Student: The target is a YjgF family translation initiation inhibitor from Acinetobacter, possibly just one domain of it: MKTTSTPRTSCLNILNPETLYNPQPFAYSHVVEVQNFRRILHIAGQGGETRDGELSAVFAEQVWQAFHNLESALHAVDATLQDVAVLRVLIVEHSVEKHTVLIEIMQQLWRNQAFPACTLIPVSGLALTTMLFEVEATAYTV

The starting binder is an antibody Fv: VH: EVQLVESGGGLVQPGGSLRLSCAASGLTSKFYLESWVRQAPGKGLEWVSVFGINEPLDNADSVKGRFTISRDNSKNTLYLQMNSLRAEDTAVYYCARHDLGGDSAVWGQGTTVTVSS VL: DIQMTQSPSSLSASVGDRVTITCRASQSIDVFLNWYQQKPGKAPKLLIYAASKLQSGVPSRFSGSGSGTDFTLTISSLQPEDFAIYYCQELLGSNGIKTFGPGTKVDIK

Co-folded model of the target and the binder:
Amino acid sequence: MKTTSTPRTSCLNILNPETLYNPQPFAYSHVVEVQNFRRILHIAGQGGETRDGELSAVFAEQVWQAFHNLESALHAVDATLQDVAVLRVLIVEHSVEKHTVLIEIMQQLWRNQAFPACTLIPVSGLALTTMLFEVEATAYTV
Amino acid sequence: EVQLVESGGGLVQPGGSLRLSCAASGLTSKFYLESWVRQAPGKGLEWVSVFGINEPLDNADSVKGRFTISRDNSKNTLYLQMNSLRAEDTAVYYCARHDLGGDSAVWGQGTTVTVSS
Amino acid sequence: DIQMTQSPSSLSASVGDRVTITCRASQSIDVFLNWYQQKPGKAPKLLIYAASKLQSGVPSRFSGSGSGTDFTLTISSLQPEDFAIYYCQELLGSNGIKTFGPGTKVDIK
Repeated sequence: MKTTSTPRTSCLNILNPETLYNPQPFAYSHVVEVQNFRRILHIAGQGGETRDGELSAVFAEQVWQAFHNLESALHAVDATLQDVAVLRVLIVEHSVEKHTVLIEIMQQLWRNQAFPACTLIPVSGLALTTMLFEVEATAYTV
Repeated sequence: EVQLVESGGGLVQPGGSLRLSCAASGLTSKFYLESWVRQAPGKGLEWVSVFGINEPLDNADSVKGRFTISRDNSKNTLYLQMNSLRAEDTAVYYCARHDLGGDSAVWGQGTTVTVSS
Repeated sequence: DIQMTQSPSSLSASVGDRVTITCRASQSIDVFLNWYQQKPGKAPKLLIYAASKLQSGVPSRFSGSGSGTDFTLTISSLQPEDFAIYYCQELLGSNGIKTFGPGTKVDIK
């Protein structure tokens, strides 16, 4: 079995077996192998709220802000999006249009780079009635 | 409603340069992709270059190293700097804007670039 | 990279005919596919998004179907204004790149 391996960081390695379809167009990877790390960083789910608690009614704006909130949480512990091994994405009232927004934003944030593993979970609602999107991450650093 | 107007096309010799502009007007969302798409005479549509939400994303292999996309947000204008032009770059150049959902697309009317001696 | 093909490359039809154009992707793109119409000297116009959803203002004689790798655009009763070139476009390309099919020309018989 041939596996496409892409070193992401000194402790993360991206593996996409050729026995599975190509996940790159959908902005995720099948496997993230983690070895020789010192820290595991669990980042709580991030919604689209700004620091002042403002929440856009527009799905794309919530997704963009949620990932920037994720970046802020990672930076607080000296990590970046490149250290993320797995994402869990929660979408209220999932649709093909919302999925396209997610993919486009993830492609810009990870730019041609190997993407983390990802599970997309449609949900009926989130913590606030106006929340449409949430992203949870686990990262690993040396 | 957003309107896009391209300008800057013309006749140029091989090896020359041109800068295309795409001025946007009307109400716009914050989250869109902008691209240059070209169409050679009698040929299909070929993407050329893409500008993301905040920065350039990529260029087609056929123009990589020769074309540079940029945007001036203060003028609401997208640019394509074309250097080292070749005869095969002859085409109508469109700018296009897509909302991130994929369900809305706005195109300009195009500007013609002719590369010949 | 996702490769797109279209069939046929051209066809001739009469007003009132049912016209079917197909598009195939090199790998599954689920329903992330658009259809465009382009008339000579004009910019492309979006007809169908998400493989099957009709864009506002587009006549109901246009329809799209398919998922995965195989997609179809159907014109149920061809009208004089429908003679144009039709392109499919995938919506999943890396770095915002969205690949077009080579086009299908629909001409008067």

Where do they meet?

Tutor: Mostly on the target's helices, at A60 to W64 and V96 to Q108, with loop residues such as P25, F26, R111 and N112 alongside. Numbering is sequential along each chain. Binder residues are marked HC for heavy chain or LC for light chain, and unmarked residues are the target's. Every structure and effect on binding here comes from computation, not experiment.

Student: Were the binder to carry HC G52P with LC S28D, A50I and L92D, how would it fare against the starting design?

Tutor: Likely far worse, so the start remains the current lead. The variant has no reliable placement on the target. LC L92, in CDR-L3, originally lies against P25, F26 and I103, a greasy patch that probably suits aspartate poorly. But HC G52 near Q108, LC S28 near F26 and LC A50 against V96 all change too, so no single mutation takes the blame.

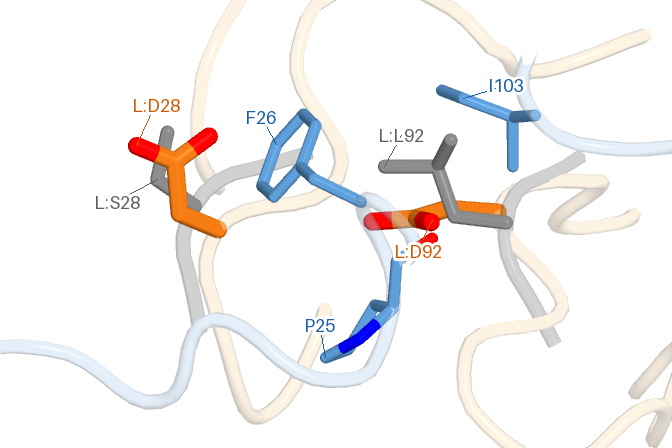
LC L92D and S28D are laid onto the earlier pose near P25, F26 and I103, with old side chains gray, new ones orange and target residues blue. These views use one predicted model apiece and draw its polar contacts as dashes; the text goes by what most predictions agree on, which may be fewer bonds.

Student: What does LC S94P do to affinity?

Tutor: It is predicted to raise it, and this becomes the current lead. Serine and proline both only graze Q107, so the contacts don't explain the gain. Proline restricts the backbone and may steady CDR-L3 in a useful shape.

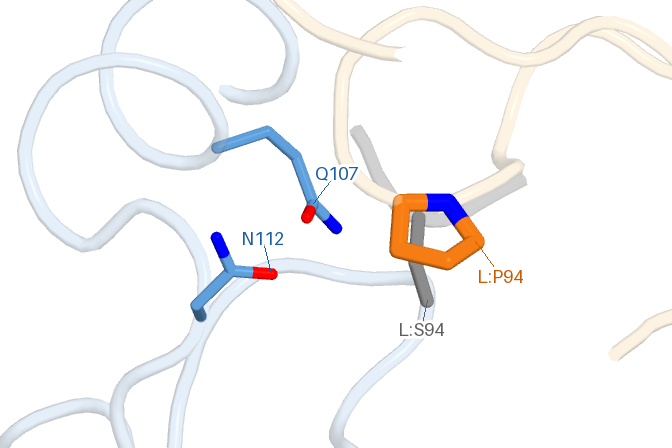
LC S94P is shown with Q107 and N112.

Student: Would LC Y49F be preferred over the current lead?

Tutor: No, the lead is predicted to bind better. This framework tyrosine rests against E97, whereas phenylalanine hardly reaches it, suggesting that the hydroxyl suits this acidic neighbor. Elsewhere, LC N95 gains a hydrogen bond to the backbone of N112, but HC L57 loses its packing against R111.

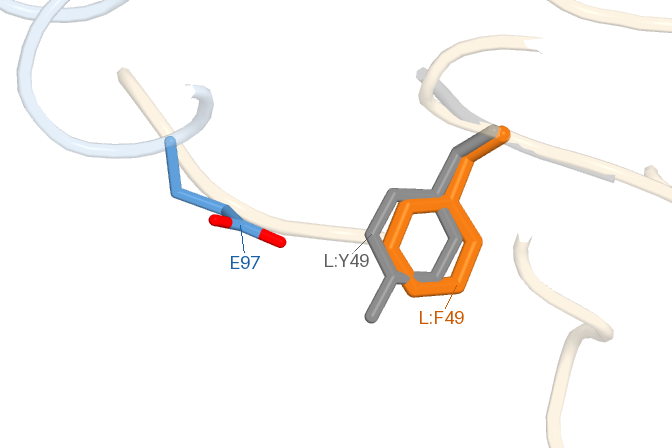
LC Y49F is shown beside E97.

Student: Is binding lower or higher after HC F31L and I53P with LC L92Y and P94A?

Tutor: Much lower, the prediction says, with no dependable pose. In the lead, HC F31 covers A60, E61 and W64, while HC I53 contacts W64 and makes a backbone hydrogen bond to Q108. The set disturbs both, along with LC L92 on its hydrophobic patch and the newly adopted proline, so the causes can't be separated.

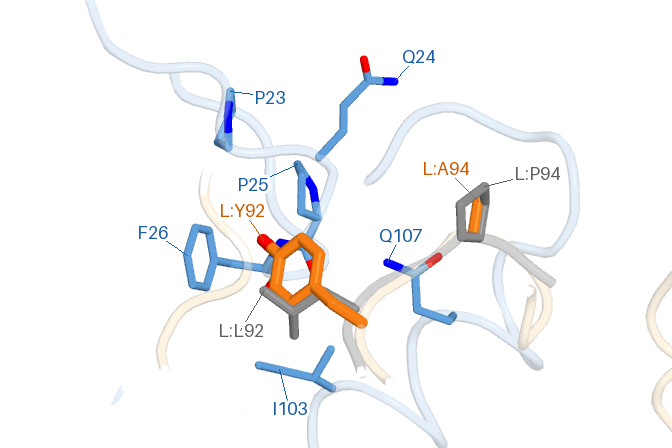
LC L92Y and P94A are laid onto the earlier pose near P25, F26, I103 and Q107.

Student: Is the interaction likely to be reinforced by HC G52L?

Tutor: No, it is likely to be badly undermined, and no convincing complex emerges. This CDR-H2 glycine only brushes Q108. There may be no room for a side chain, or the loop may need glycine's backbone freedom.

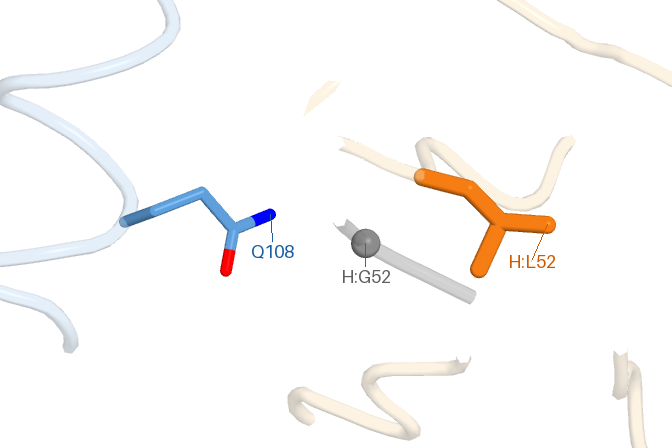
HC G52L is shown near Q108.

Student: Is HC L33Y an upgrade over the current lead?

Tutor: No, it's a large predicted downgrade. In CDR-H1, tyrosine keeps leucine's packing against E104 and adds a hydrogen bond to that residue's backbone, while HC N54 gains one to Q108. However, R111 loses both its backbone hydrogen bond with HC P56 and its contact with HC L57. Fitting the ring into these surroundings may disturb CDR-H2.

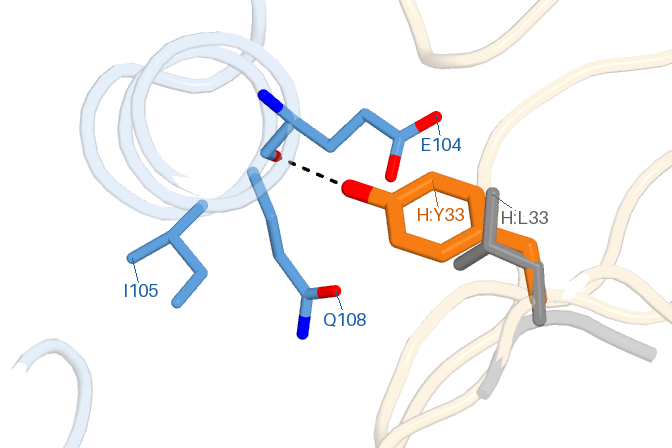
HC L33Y is shown with E104, I105 and Q108.

Student: How would the binder fare with LC L92F?

Tutor: Likely far worse than the lead, with no trustworthy pose. Phenylalanine is hydrophobic like leucine, so the space against P25, F26 and I103 appears to select for shape too.

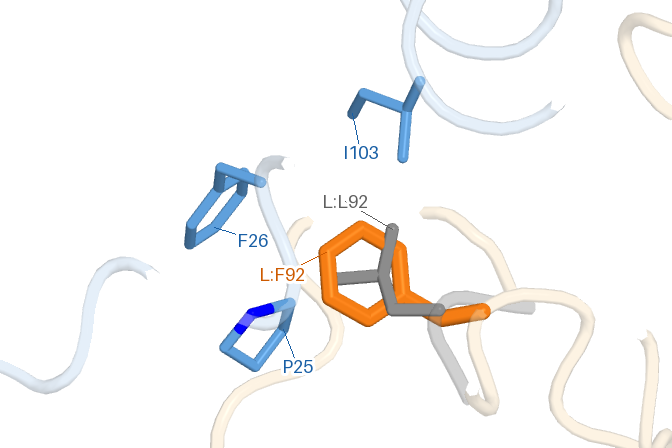
LC L92F is shown with P25, F26 and I103.

Student: What does HC D103T do to affinity?

Tutor: Nothing meaningful; predicted affinity holds steady, and the lead stays. Threonine keeps this CDR-H3 position against E97 and removes a pairing of negative charges. New hydrogen bonds involving backbone atoms appear at E104, Q107 and N112, while HC F31 loses A60. Either the changes offset each other or the repulsion costs little.

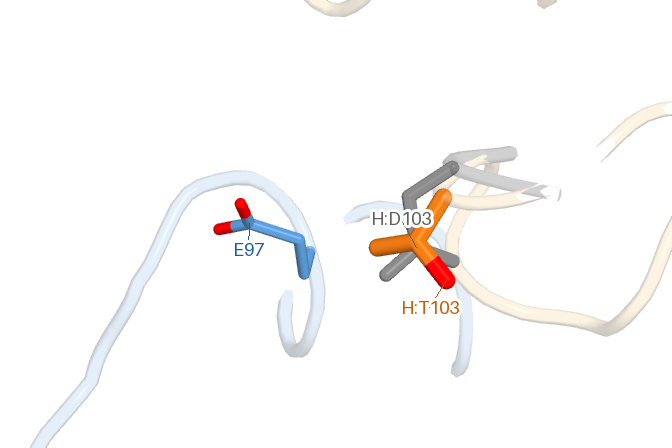
HC D103T is shown beside E97.

Student: Would LC L92Y on its own be preferred over the lead?

Tutor: No, the lead is expected to bind far better. Leucine's fit against P25, F26 and I103 gives way to an uncertain pose. As with phenylalanine, the ring may be too bulky. This mutation alone could account for the poor showing of the earlier set containing it, though that doesn't clear the others.

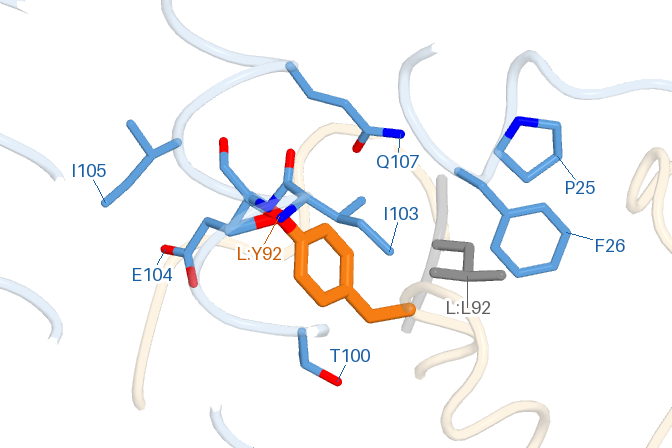
LC L92Y is shown with nearby target residues, including P25, F26, I103 and Q107.

Student: Is binding lower or higher after HC G52H?

Tutor: Predicted binding is much lower, again without a credible pose. Histidine can form hydrogen bonds, yet it does no better near Q108 than leucine, which points to size or backbone shape as the problem.

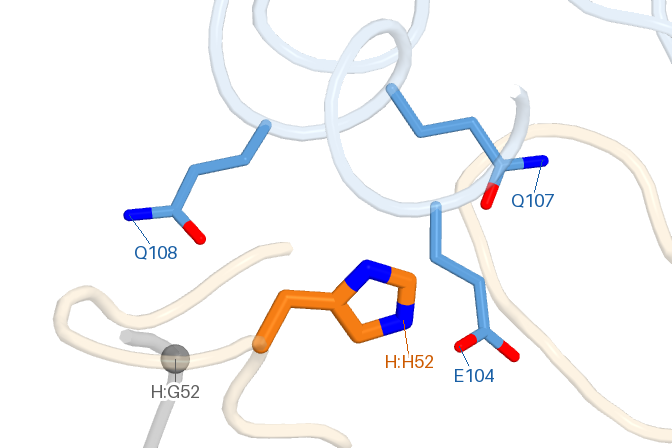
HC G52H is shown with E104, Q107 and Q108.

Student: Is the interaction likely to be reinforced by HC L57F with LC L91H, N95L and K98Y?

Tutor: Yes, likely reinforced, and all four enter the current lead. HC F57 keeps leucine's contacts with Q108 and R111 and makes a backbone hydrogen bond to R111. LC H91 hydrogen-bonds to E104, where leucine had no steady contact. LC L95 trades asparagine's contacts with R111 and N112 for packing along E104, Q107 and Q108, plus a backbone hydrogen bond to Q107. LC Y98 gives up lysine's salt bridge and scarcely meets E104.

Elsewhere, the heavy chain gains contacts with E61, W64 and I105, while contacts with V101, P25 and N22 are lost. Covering the carbon stems of the helix's polar side chains may outweigh the lost salt bridge, but the credit belongs to the whole set.

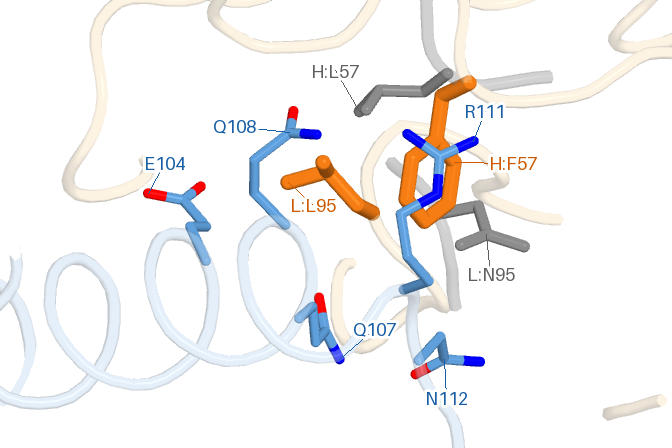
HC L57F and LC N95L are shown with E104, Q107, Q108, R111 and N112.

Student: Is HC N54R an upgrade over that lead?

Tutor: No, it's a predicted downgrade. Arginine keeps asparagine's contact with W64 and adds a backbone hydrogen bond to Q108, so the contacts don't explain the loss. A long, charged side chain may be costly to confine here.

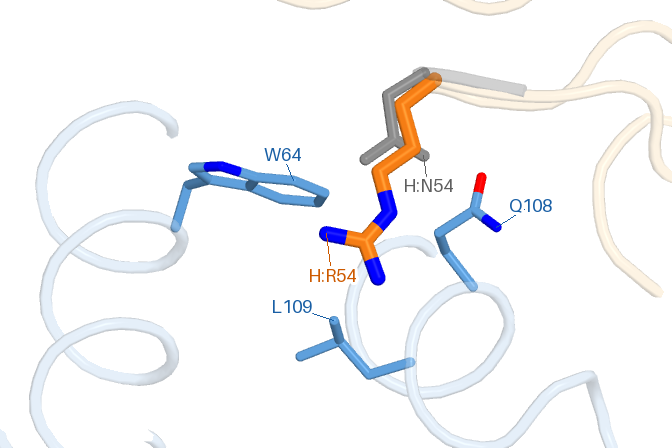
HC N54R is shown with W64, Q108 and L109.

Student: Were the binder to carry LC L95F, how would it fare?

Tutor: Likely far worse than the lead. The ring keeps leucine's contacts with E104 and Q107 and adds a backbone hydrogen bond to N112, but loses Q108. LC Y49 also lets go of E97, and LC A50 of V96, although LC V31 picks up V96 and LC Y98 bonds to E104. The extra bulk may shift how the light chain sits.

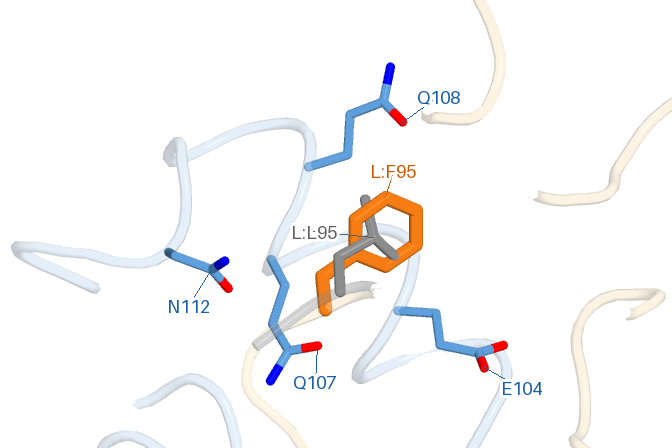
LC L95F is shown with E104, Q107, Q108 and N112.

Student: What does HC G52D do to affinity?

Tutor: It is predicted to lower it sharply, leaving the pose unresolved. Hydrophobic, aromatic and acidic replacements all fare badly beside Q108, so glycine's value probably lies in having no side chain.

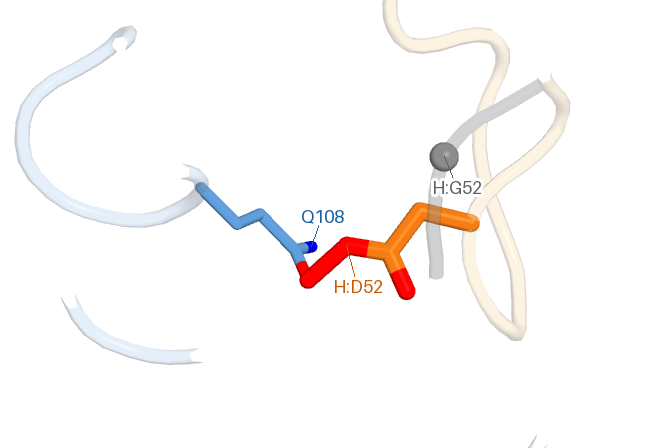
HC G52D is shown near Q108.

Student: Would HC L33Y, made in the present lead, be preferred over it?

Tutor: Yes, it is predicted to bind better and becomes the current lead. Leucine now makes only faint contact with E104, whereas tyrosine packs against it and hydrogen-bonds to it. HC D103 stops packing against E97, but this time the R111 contacts survive. The four intervening mutations, at HC 57 and LC 91, 95 and 98, apparently let the ring fit, though which of them matters is unknown.

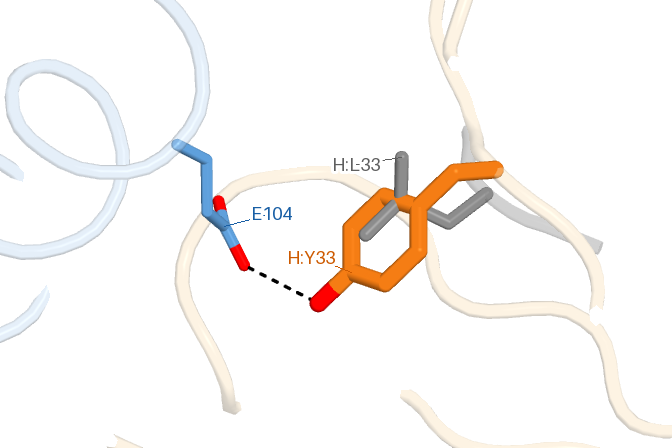
HC L33Y is shown beside E104.

Student: Is binding lower or higher after LC P94Y?

Tutor: Lower, by prediction, so the lead stands. Both residues lie against N112, but HC Y33 loses its hydrogen bond to E104. Like the earlier serine, tyrosine lacks proline's backbone constraint, which may help position the rest of the interface.

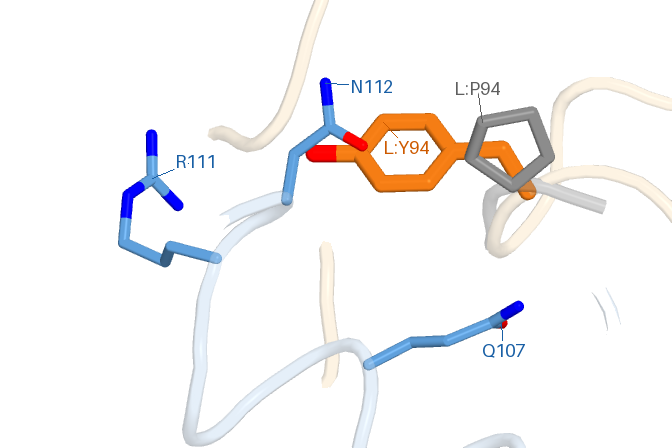
LC P94Y is shown with Q107, R111 and N112.

Student: Which design comes out best overall?

Tutor: The one carrying HC L33Y and L57F with LC L91H, S94P, N95L and K98Y. It has a confidently modelled interface and is predicted to bind far better than the start: VH: EVQLVESGGGLVQPGGSLRLSCAASGLTSKFYYESWVRQAPGKGLEWVSVFGINEPFDNADSVKGRFTISRDNSKNTLYLQMNSLRAEDTAVYYCARHDLGGDSAVWGQGTTVTVSS VL: DIQMTQSPSSLSASVGDRVTITCRASQSIDVFLNWYQQKPGKAPKLLIYAASKLQSGVPSRFSGSGSGTDFTLTISSLQPEDFAIYYCQEHLGPLGIYTFGPGTKVDIK

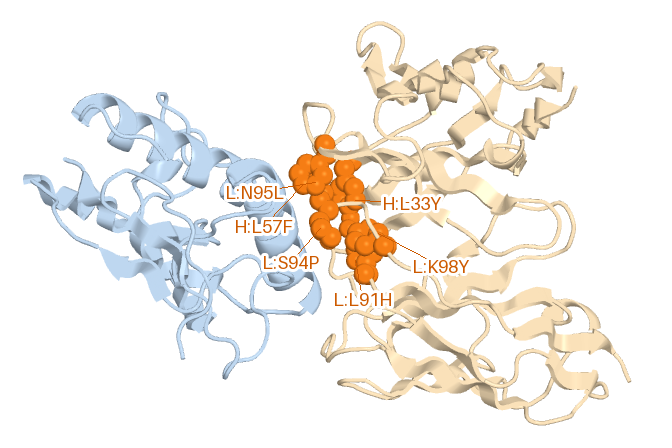
The final complex shows the target in pale blue, the binder in pale orange and the side chains that differ from the start as orange spheres.

Student: So what does this target want from a binder?

Tutor: The predictions favor closely fitted hydrophobic side chains with polar partners for the target's charges. Leucine suits LC 92, against P25 and F26, and LC 95, against E104. Tyrosine suits LC 49, facing E97, and HC 33, facing E104, the latter only alongside the HC F57 and CDR-L3 changes. Glycine at HC 52 and proline at LC 94 appear to support the loops.

The final model also rests on LC F32 among F26, V96 and I103, HC F31 and I53 against W64, and HC L100 against I105. Salt bridges join HC E55 to R111 and LC K53 to E97. None of these positions is tested individually.

The predictions argue against replacing HC G52, putting aromatic rings at LC 92 or 95, or placing arginine at HC 54. They favor an added hydrogen bond only when the surrounding fit can accommodate it.